User: The target is a DUF2250 domain-containing protein from Thermodesulfobacterium: MSKTSLPWEKLDHKDWEILKDLYKDGADCAKFIARRFGWDLKETIEKLKKLEKEKFLKRVKGRFAIIRGKLKHMNHTYYEVTREVKLYFRRSKYSFKRS

The starting antibody Fv, with heavy (H:) and light (L:) chains each numbered sequentially, is: VH: QVQLVESGPALVKPTQTLTLTCSFSGFSLTTGSITISWIRQPPGKALEWLALIWSNDYKLYSSSLKTRLTISKDTSKSQVVLTMTNMDPVDTATYYCARGLNVKGQPTTAFGLWGRGTLVTVSS VL: QPVLTQPPSASGTPGQRVTISCSGSSSNLGDRIVSWYQQVPGTAPKLLIYGNDERPSGVPDRFSGSKSATSASLAISGLQSEDEADYYCAAAPITPSGETVFGGGTKLTVL

Folding the sequences together gives this model.
């Protein structure tokens, strides 16, 4: 685990919904995220850029990628959660009992 | 010193609207992930979560009670207010406000700081 | 709102280890994060465990938590007379934007 903690305290409820959605169902772009949640597209773009800058998200690289089960030519900026975000959400599933 | 204090009427008649105030000190409800929740406990019974409000004014209500509940805040007065309409004797309970626990800035969904609670009796 | 199932009572003798269970379904526990609360009668609840198995500052390490897909457990080792209290589990989505569900509570008696 990185010694530098992410700025979790700066996230609002919409930021958390983005992180949960991308963790559960994989990478997506601002257009489809905004459509799915019924949000303003420009606001969604700004949130994704902020989340990337603060290292909650990273951009999917390459000319083609599998996005939510489909092969796509990368004509939008697609984001996925970072390793630190994946580790956060994985805690909700399990802890090991010690006796 | 960080604390929460609940205030409101001790006795409410059936059908009346209950208004409860959570006064807090030692912190401010600014932008970010800080939450205040209301939780109640009927005498001798389990805890029941009612509602929360975020520092950015996002609100969430218990799905079973949402038509009866309104939560609001006044950051200048360091207060959170809950109203509950159409009170019934089954709503007799101790009402608590609580702040969500944050660890290293990370919210946890747990309730780390509780007020002492205020007993509200609903009786004719 | 669904109630998580806890045994209504538990008991132990000083120095022993006691466990308190919290059972649910995949819908009300599976992808949720668990916290545990101690409540001495006449007082407000006190947080014992958050994040399934983490202790806040000031909680002794003889309290521990664990969680599986449909259950959670609080263990108290080195049982002491002051541990006599009611204990509640709670489950919520890991995001702070969801409802919390409490268990029915367990009265722990120290014999």
């Amino acid at each position: 685990m990185s010694k530098t903690s992410l700025p979790w305290e700066k996230l609002d409820h919409k930021d958390w919904e983005i992180l949960k959605d991308l963790y559960k169902d994989g990478a997506d772009c601002a257009k489809f995220i905004a459509r799915r949640f019924g949000w303003d597209l420009k606001e969604t773009i700004e949130k994704l850029k902020k989340l990337e800058k603060e290292k909650f998200l990273k951009r999917v690289k390459g000319r083609f990628a599998i996005i939510r089960g489909k092969l796509k030519h990368m004509n939008h900026t697609y984001y996925e959660v970072t390793r630190e975000v994946k580790l956060y959400f994985r805690r909700s599933k399990y802890s090991f009992k010690r006796s | 010193q960080v604390q929460l204090v609940e205030s409101g009427p001790a006795l409410v008649k059936p059908t009346q609207t209950l208004t409860l105030t959570c006064s807090f000190s030692g912190f401010s409800l600014t932008t970010g992930s800080i939450t205040i929740s209301w939780i109640r406990q009927p005498p001798g019974k389990a805890l029941e979560w009612l509602a929360l409000i975020w520092s950015n004014d996002y609100k969430l209500y218990s799905s079973s009670l949402k038509t009866r509940l309104t939560i609001s805040k006044d950051t200048s007065k360091s207060q959170v207010v809950l109203t509950m309409t159409n009170m019934d004797p089954v709503d007799t309970a101790t009402y608590y406000c609580a702040r969500g626990l944050n660890v290293k800035g990370q919210p946890t969904t747990a309730f780390g700081l509780w007020g002492r609670g205020t007993l509200v009796t609903v009786s004719s | 709102q669904p109630v998580l199932t806890q045994p209504p009572s538990a008991s132990g003798t000083p120095g022993q280890r006691v466990t308190i269970s919290c059972s649910g379904s995949s819908s009300n526990l599976g992808d949720r994060i668990v916290s545990w609360y101690q409540q001495v009668p006449g007082t407000a609840p006190k947080l014992l465990i958050y994040g399934n198995d983490e202790r806040p500052s000031g909680v002794p390490d003889r309290f521990s938590g664990s969680k599986s897909a449909t259950s959670a457990s609080l263990a108290i080792s080195g049982l002491q007379s002051e541990d006599e209290a009611d204990y509640y589990c709670a489950a919520a989505p890991i995001t702070p934007s969801g409802e919390t569900v409490f268990g029915g509570g367990t009265k722990l008696t120290v014999l």

All structures and binding outcomes here are predicted, and none is measured.

The first mutant is H:S33T + H:Y58L + L:G51S + L:P96R. H:Ser33 hydrogen-bonds to the target's Glu9 and Leu11 backbone, and the L:Gly51 backbone to its Arg91. H:Tyr58 rests against target His13, and L:Pro96 against Trp16. Is the change beneficial, detrimental or neutral?

Model: Strongly detrimental, by prediction. The mutant has no reliable docked structure, and no single mutation can be blamed. The starting design remains the template, meaning the best design so far.

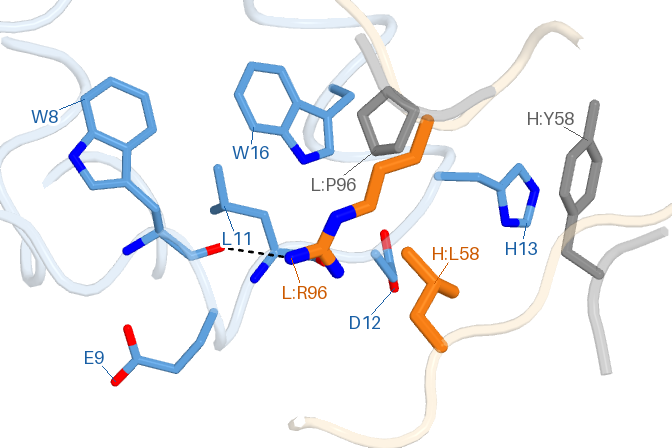
L:P96R and H:Y58L near target His13 and Trp16, with old side chains gray, new ones orange and target residues blue. Only one of the repeated predictions is pictured each time, with dashes for its possible hydrogen bonds; the discussion ignores those that don't recur across predictions.

User: In CDR-L3, L:Ser97 hydrogen-bonds to target Glu17. Does L:S97E leave affinity intact?

Model: No, predicted affinity drops, and the binding mode becomes uncertain. In this template, glutamate probably replaces a hydrogen bond with repulsion from Glu17.

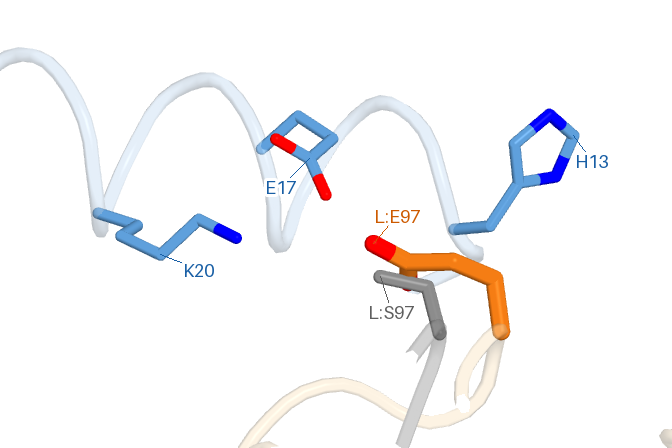
L:S97E near target His13, Glu17 and Lys20.

User: H:Y58V replaces the CDR-H2 tyrosine lying against target His13. Does it outperform the template?

Model: No, it is predicted to underperform badly, with no dependable pose. Short, branched valine presumably cannot cover the histidine as an aromatic ring does.

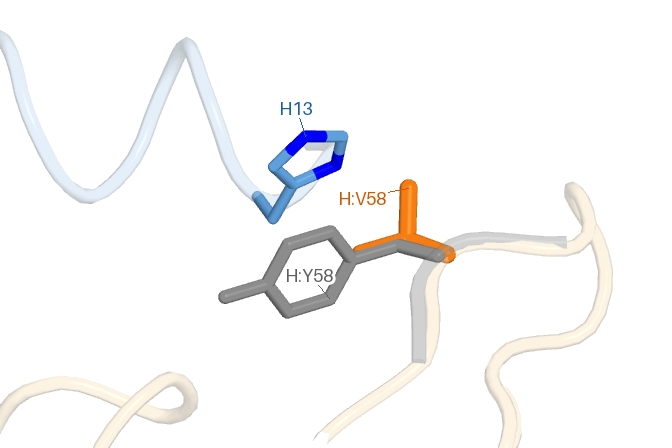
H:Y58V laid onto the template's pose beside target His13.

User: Next is H:W54F + H:Y58S + H:Q106M + L:D31W. H:Trp54 contacts the target's Asp12, His13 and Trp16, H:Tyr58 its His13, and H:Gln106 its Trp8 and Tyr88. L:Asp31 forms a salt bridge with target Lys93. Which label fits?

Model: Detrimental, by a wide predicted margin. No trustworthy complex emerges. Losing aromatic surface around His13 and the salt bridge may both hurt, but their effects cannot be separated.

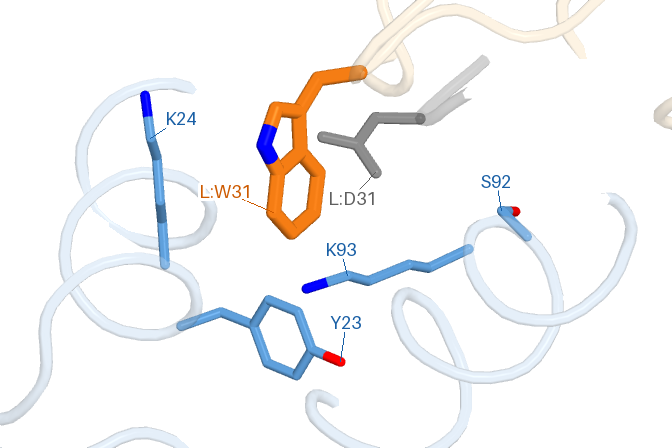
L:D31W near target Ser92 and Lys93.

User: In CDR-L1, L:Arg32 only grazes target Ser92, while in CDR-L2 the L:Gly51 backbone hydrogen-bonds to target Arg91. Does affinity survive L:R32P + L:G51E?

Model: No, computed affinity falls sharply, and the docking is unreliable. Proline restricts the backbone and losing glycine removes flexibility, so either could distort its loop.

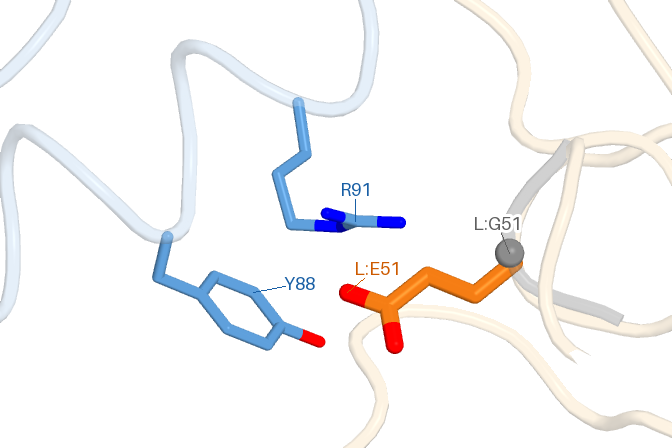
L:G51E laid onto the template's pose near target Tyr88 and Arg91.

User: Consider H:N56D + H:Q106K + L:T95P + L:S97E. H:Asn56 brushes the target's Asp12 and His13, and H:Gln106 contacts its Trp8 and Tyr88. L:Thr95 lies against its Trp16, Lys20 and Phe89, and L:Ser97 bonds to its Glu17. Is it correct that this mutant outperforms the template?

Model: Correct, it is predicted to bind better and becomes the template. H:Asp56 hydrogen-bonds to the side chain and backbone of target His13, despite the like charge of nearby Asp12. H:Lys106 keeps the glutamine's contacts, though close to the positive target Arg91. L:Pro95 rests on target Trp16, and L:Glu97, unfavorable alone, has no stable partner. The new hydrogen bonds or a stiffer CDR-L3 may help, but the credit belongs to the set.

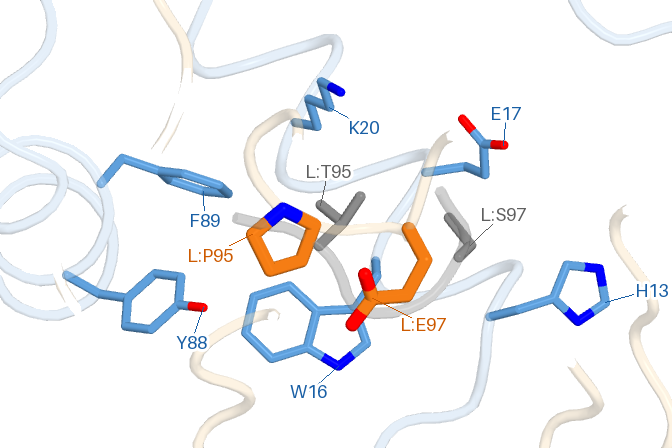
L:T95P and L:S97E near target Trp16, Glu17, Lys20 and Phe89.

User: L:Ile94 in CDR-L3 now touches target Lys20 and Phe89, with a backbone hydrogen bond to Lys20. Is L:I94P beneficial, detrimental or neutral?

Model: Neutral in the prediction, so the template stays. The pose shifts and the proline meets target Phe96. H:Ser33 gains a hydrogen bond to target Trp16, while H:Asp56 loses one to the His13 side chain and H:Pro107 one to Tyr88. Gains and losses seem to cancel.

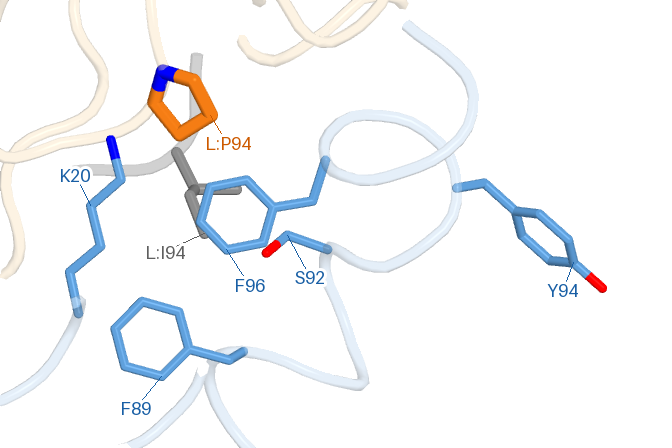
L:I94P near target Lys20, Phe89 and Phe96.

User: H:Gly105 in CDR-H3 skims target Trp8 and Glu9, and L:Thr100 in CDR-L3 has no lasting contact. Does H:G105Y + L:T100V preserve affinity?

Model: No, affinity is expected to drop. The tyrosine reaches target Ser5, while the valine finds no steady partner. H:Pro107 gains contact with target Trp8 as H:Lys106 loses it. These contacts do not explain the decline.

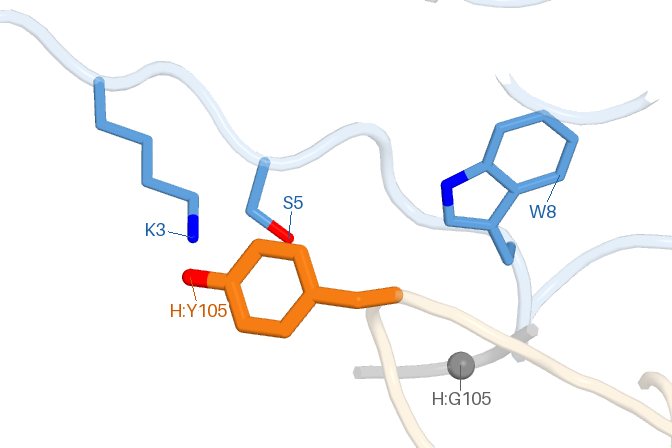
H:G105Y near target Ser5 and Trp8, with the old binder laid onto the new pose.

User: H:G105Y + L:N52D changes the same lightly touching glycine and a CDR-L2 asparagine that hydrogen-bonds to the target's Ser92 backbone. Does this pair beat the template?

Model: Yes, it is predicted to outperform it, and both mutations are carried forward. In a shifted pose, H:Tyr105 lies against target Ser5 and Pro7, and its backbone bonds to Glu9. L:Asp52 hydrogen-bonds to target Ser95. H:Ser33 and H:Lys104 engage target Glu9, while H:Lys106 leaves Trp8 and Tyr88. A fuller grip on the target's N-terminal stretch may be responsible, although the tyrosine's value seems to depend on the accompanying mutation.

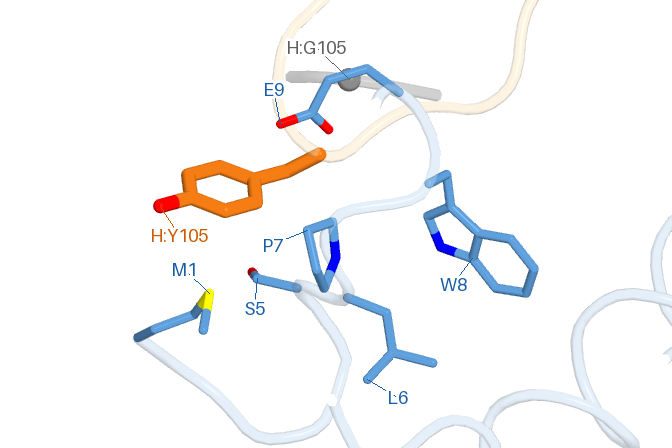
H:G105Y near target Ser5, Pro7 and Glu9, with the old binder laid onto the new pose.

User: In this template, L:Ile94 contacts target Tyr88, Phe89 and Ser92. How would you label L:I94P here?

Model: Beneficial, as modelled, and it joins the template. The proline keeps only the Ser92 contact, but the neighboring L:Pro95 backbone gains a hydrogen bond to target Tyr88. Consecutive prolines may hold CDR-L3 in a shape suited to this pose, an advantage the same mutation lacked in the earlier template.

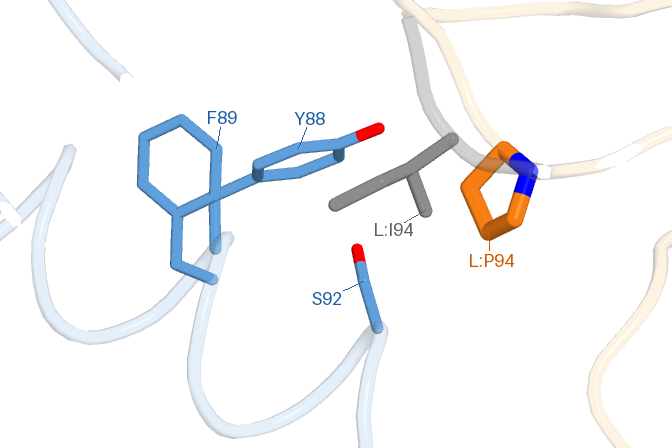
L:I94P near target Tyr88, Phe89 and Ser92.

User: Now take H:P107A + L:S26F + L:D31F + L:P94A. H:Pro107 nestles against the target's Trp8, Trp16 and Tyr88, and L:Pro94 against its Ser92. L:Ser26 and L:Asp31 have no persistent contacts. Is affinity intact?

Model: No, predicted affinity drops steeply. H:Ala107 loses the aromatic contacts, L:Ala94 just grazes target Tyr88, and L:Phe26 stays unengaged. L:Phe31 reaches target Lys93 and Ser95, but the pose shifts, breaking the bonds from H:Tyr105 to Glu9 and L:Pro95 to Tyr88. Removing the prolines plausibly loosens both CDR3 loops, though neither change is isolated.

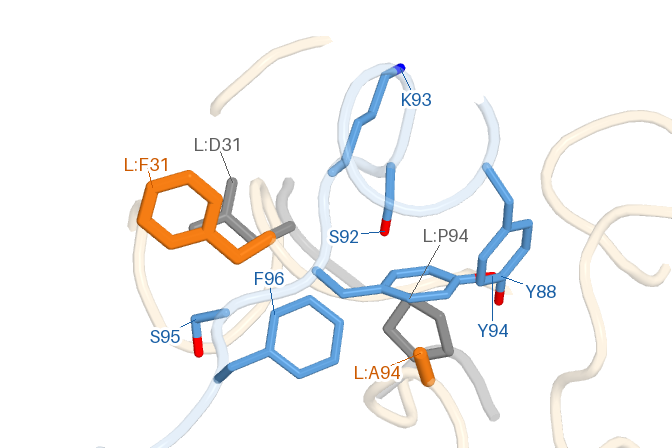
L:D31F and L:P94A near target Tyr88, Ser92, Lys93 and Ser95.

User: The next mutant is H:G32R + H:S55K + H:Y105F + L:S26T. H:Gly32 lightly touches the target from Glu9 to Asp12, and H:Ser55 touches its Asp12 just as lightly. H:Tyr105 covers its Ser5, Leu6 and Pro7 and bonds to its Glu9, while L:Ser26 has no stable contact. Does it outperform the template?

Model: No, it is computed to be far weaker. H:Arg32 and H:Lys55 form no steady contacts despite the nearby acids, nor does L:Thr26. H:Phe105 retains only target Ser5, and H:Ser33 loses hydrogen bonds to the target's Trp8 and Leu11 backbone. The long side chains may disrupt this close approach, but the missing tyrosine hydroxyl could also matter.

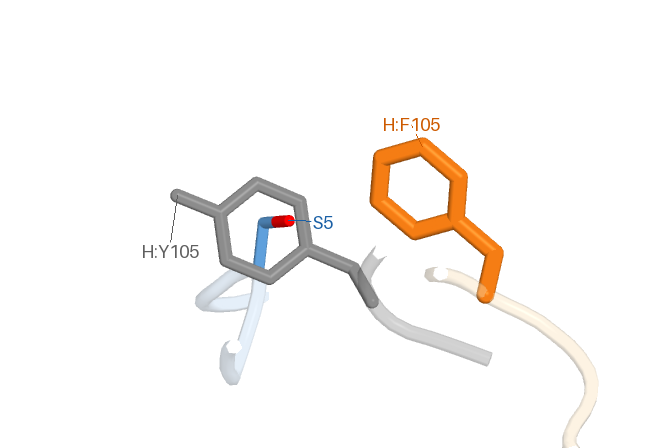
H:Y105F near target Ser5, with the old binder laid onto the new pose.

User: H:Tyr58 still leans on target His13. Is H:Y58K beneficial, detrimental or neutral?

Model: The prediction is detrimental. Lysine still reaches His13, but its flexible chain is probably a poor substitute for a flat ring. That fits the losses in the mutants with leucine, valine or serine here.

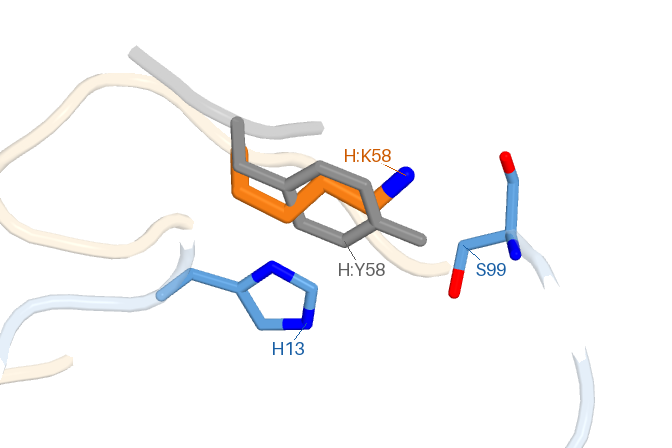
H:Y58K near target His13 and Ser99.

User: H:P107M replaces the CDR-H3 proline that meets target Trp8, Trp16 and Tyr88. Does affinity hold?

Model: No, modelled affinity falls. Methionine makes no lasting contact, and H:Tyr105 trades the target's Ser5, Pro7 and Glu9 for Tyr88. Like alanine, methionine fails to engage the aromatic cluster, suggesting that proline's compact ring and constrained backbone matter more than hydrophobicity alone.

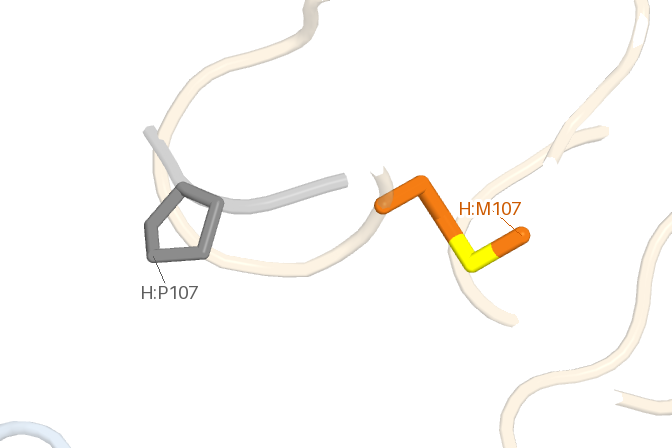
H:P107M with the old binder laid onto the new pose and no target residue close enough to draw.

User: H:Ser33 in CDR-H1 hydrogen-bonds to the target backbone at Trp8, Glu9 and Leu11, and H:Ser55 in CDR-H2 brushes target Asp12. Is it correct that H:S33D + H:S55D outperforms the template?

Model: Incorrect, it is predicted to do much worse, and its placement is uncertain. Aspartate cannot donate the hydrogen bonds of a serine hydroxyl, and both mutations bring negative charge toward target Glu9 and Asp12. Either could be responsible, and neither is kept.

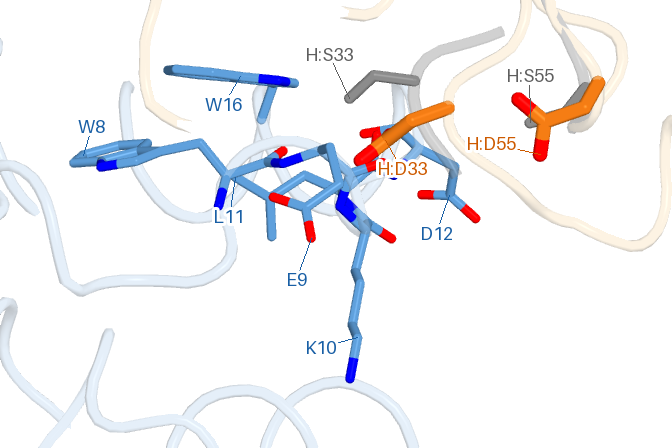
H:S33D and H:S55D laid onto the template's pose near target Trp8, Glu9, Leu11 and Asp12.

User: Which design is best overall?

Model: The one carrying H:N56D + H:G105Y + H:Q106K + L:N52D + L:I94P + L:T95P + L:S97E. It is predicted to bind far better than the starting design, with a confidently modelled interface.

Its sequence is: VH: QVQLVESGPALVKPTQTLTLTCSFSGFSLTTGSITISWIRQPPGKALEWLALIWSDDYKLYSSSLKTRLTISKDTSKSQVVLTMTNMDPVDTATYYCARGLNVKYKPTTAFGLWGRGTLVTVSS VL: QPVLTQPPSASGTPGQRVTISCSGSSSNLGDRIVSWYQQVPGTAPKLLIYGDDERPSGVPDRFSGSKSATSASLAISGLQSEDEADYYCAAAPPPPEGETVFGGGTKLTVL

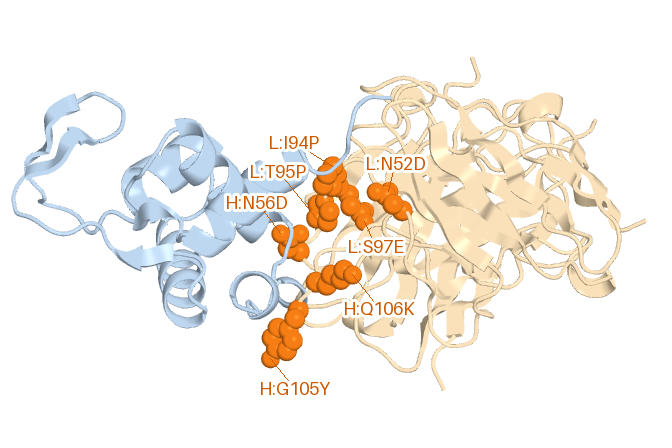
The final complex, with the target pale blue, the binder pale orange and side chains that differ from the start as orange spheres.

User: What does this target want from a binder?

Model: The predictions favor a close fit to the target's helical residues and connecting loops from Ser5 to Lys20, together with Tyr88 and Ser92. Small, neutral H:Ser33 bonds to the target backbone from Trp8 to Leu11. Aromatic H:Trp54 and H:Tyr58 surround target His13, while H:Asp56 bonds to the backbone there. H:Tyr105 covers target Ser5 to Pro7. Compact, rigid H:Pro107 fits the target's aromatic cluster, and L:Pro94, L:Pro95 and L:Pro96 span its Ser92, Tyr88, Trp16 and Lys20.

The clearest things to avoid are replacing the ring at H:Tyr58 or the proline at H:Pro107. Combinations that put bulk or charge at H:Gly32, H:Ser33 or H:Ser55 are also disfavored. H:G105Y, L:I94P and L:S97E each fare differently in different company, so the predictions support them as parts of this design rather than as general rules.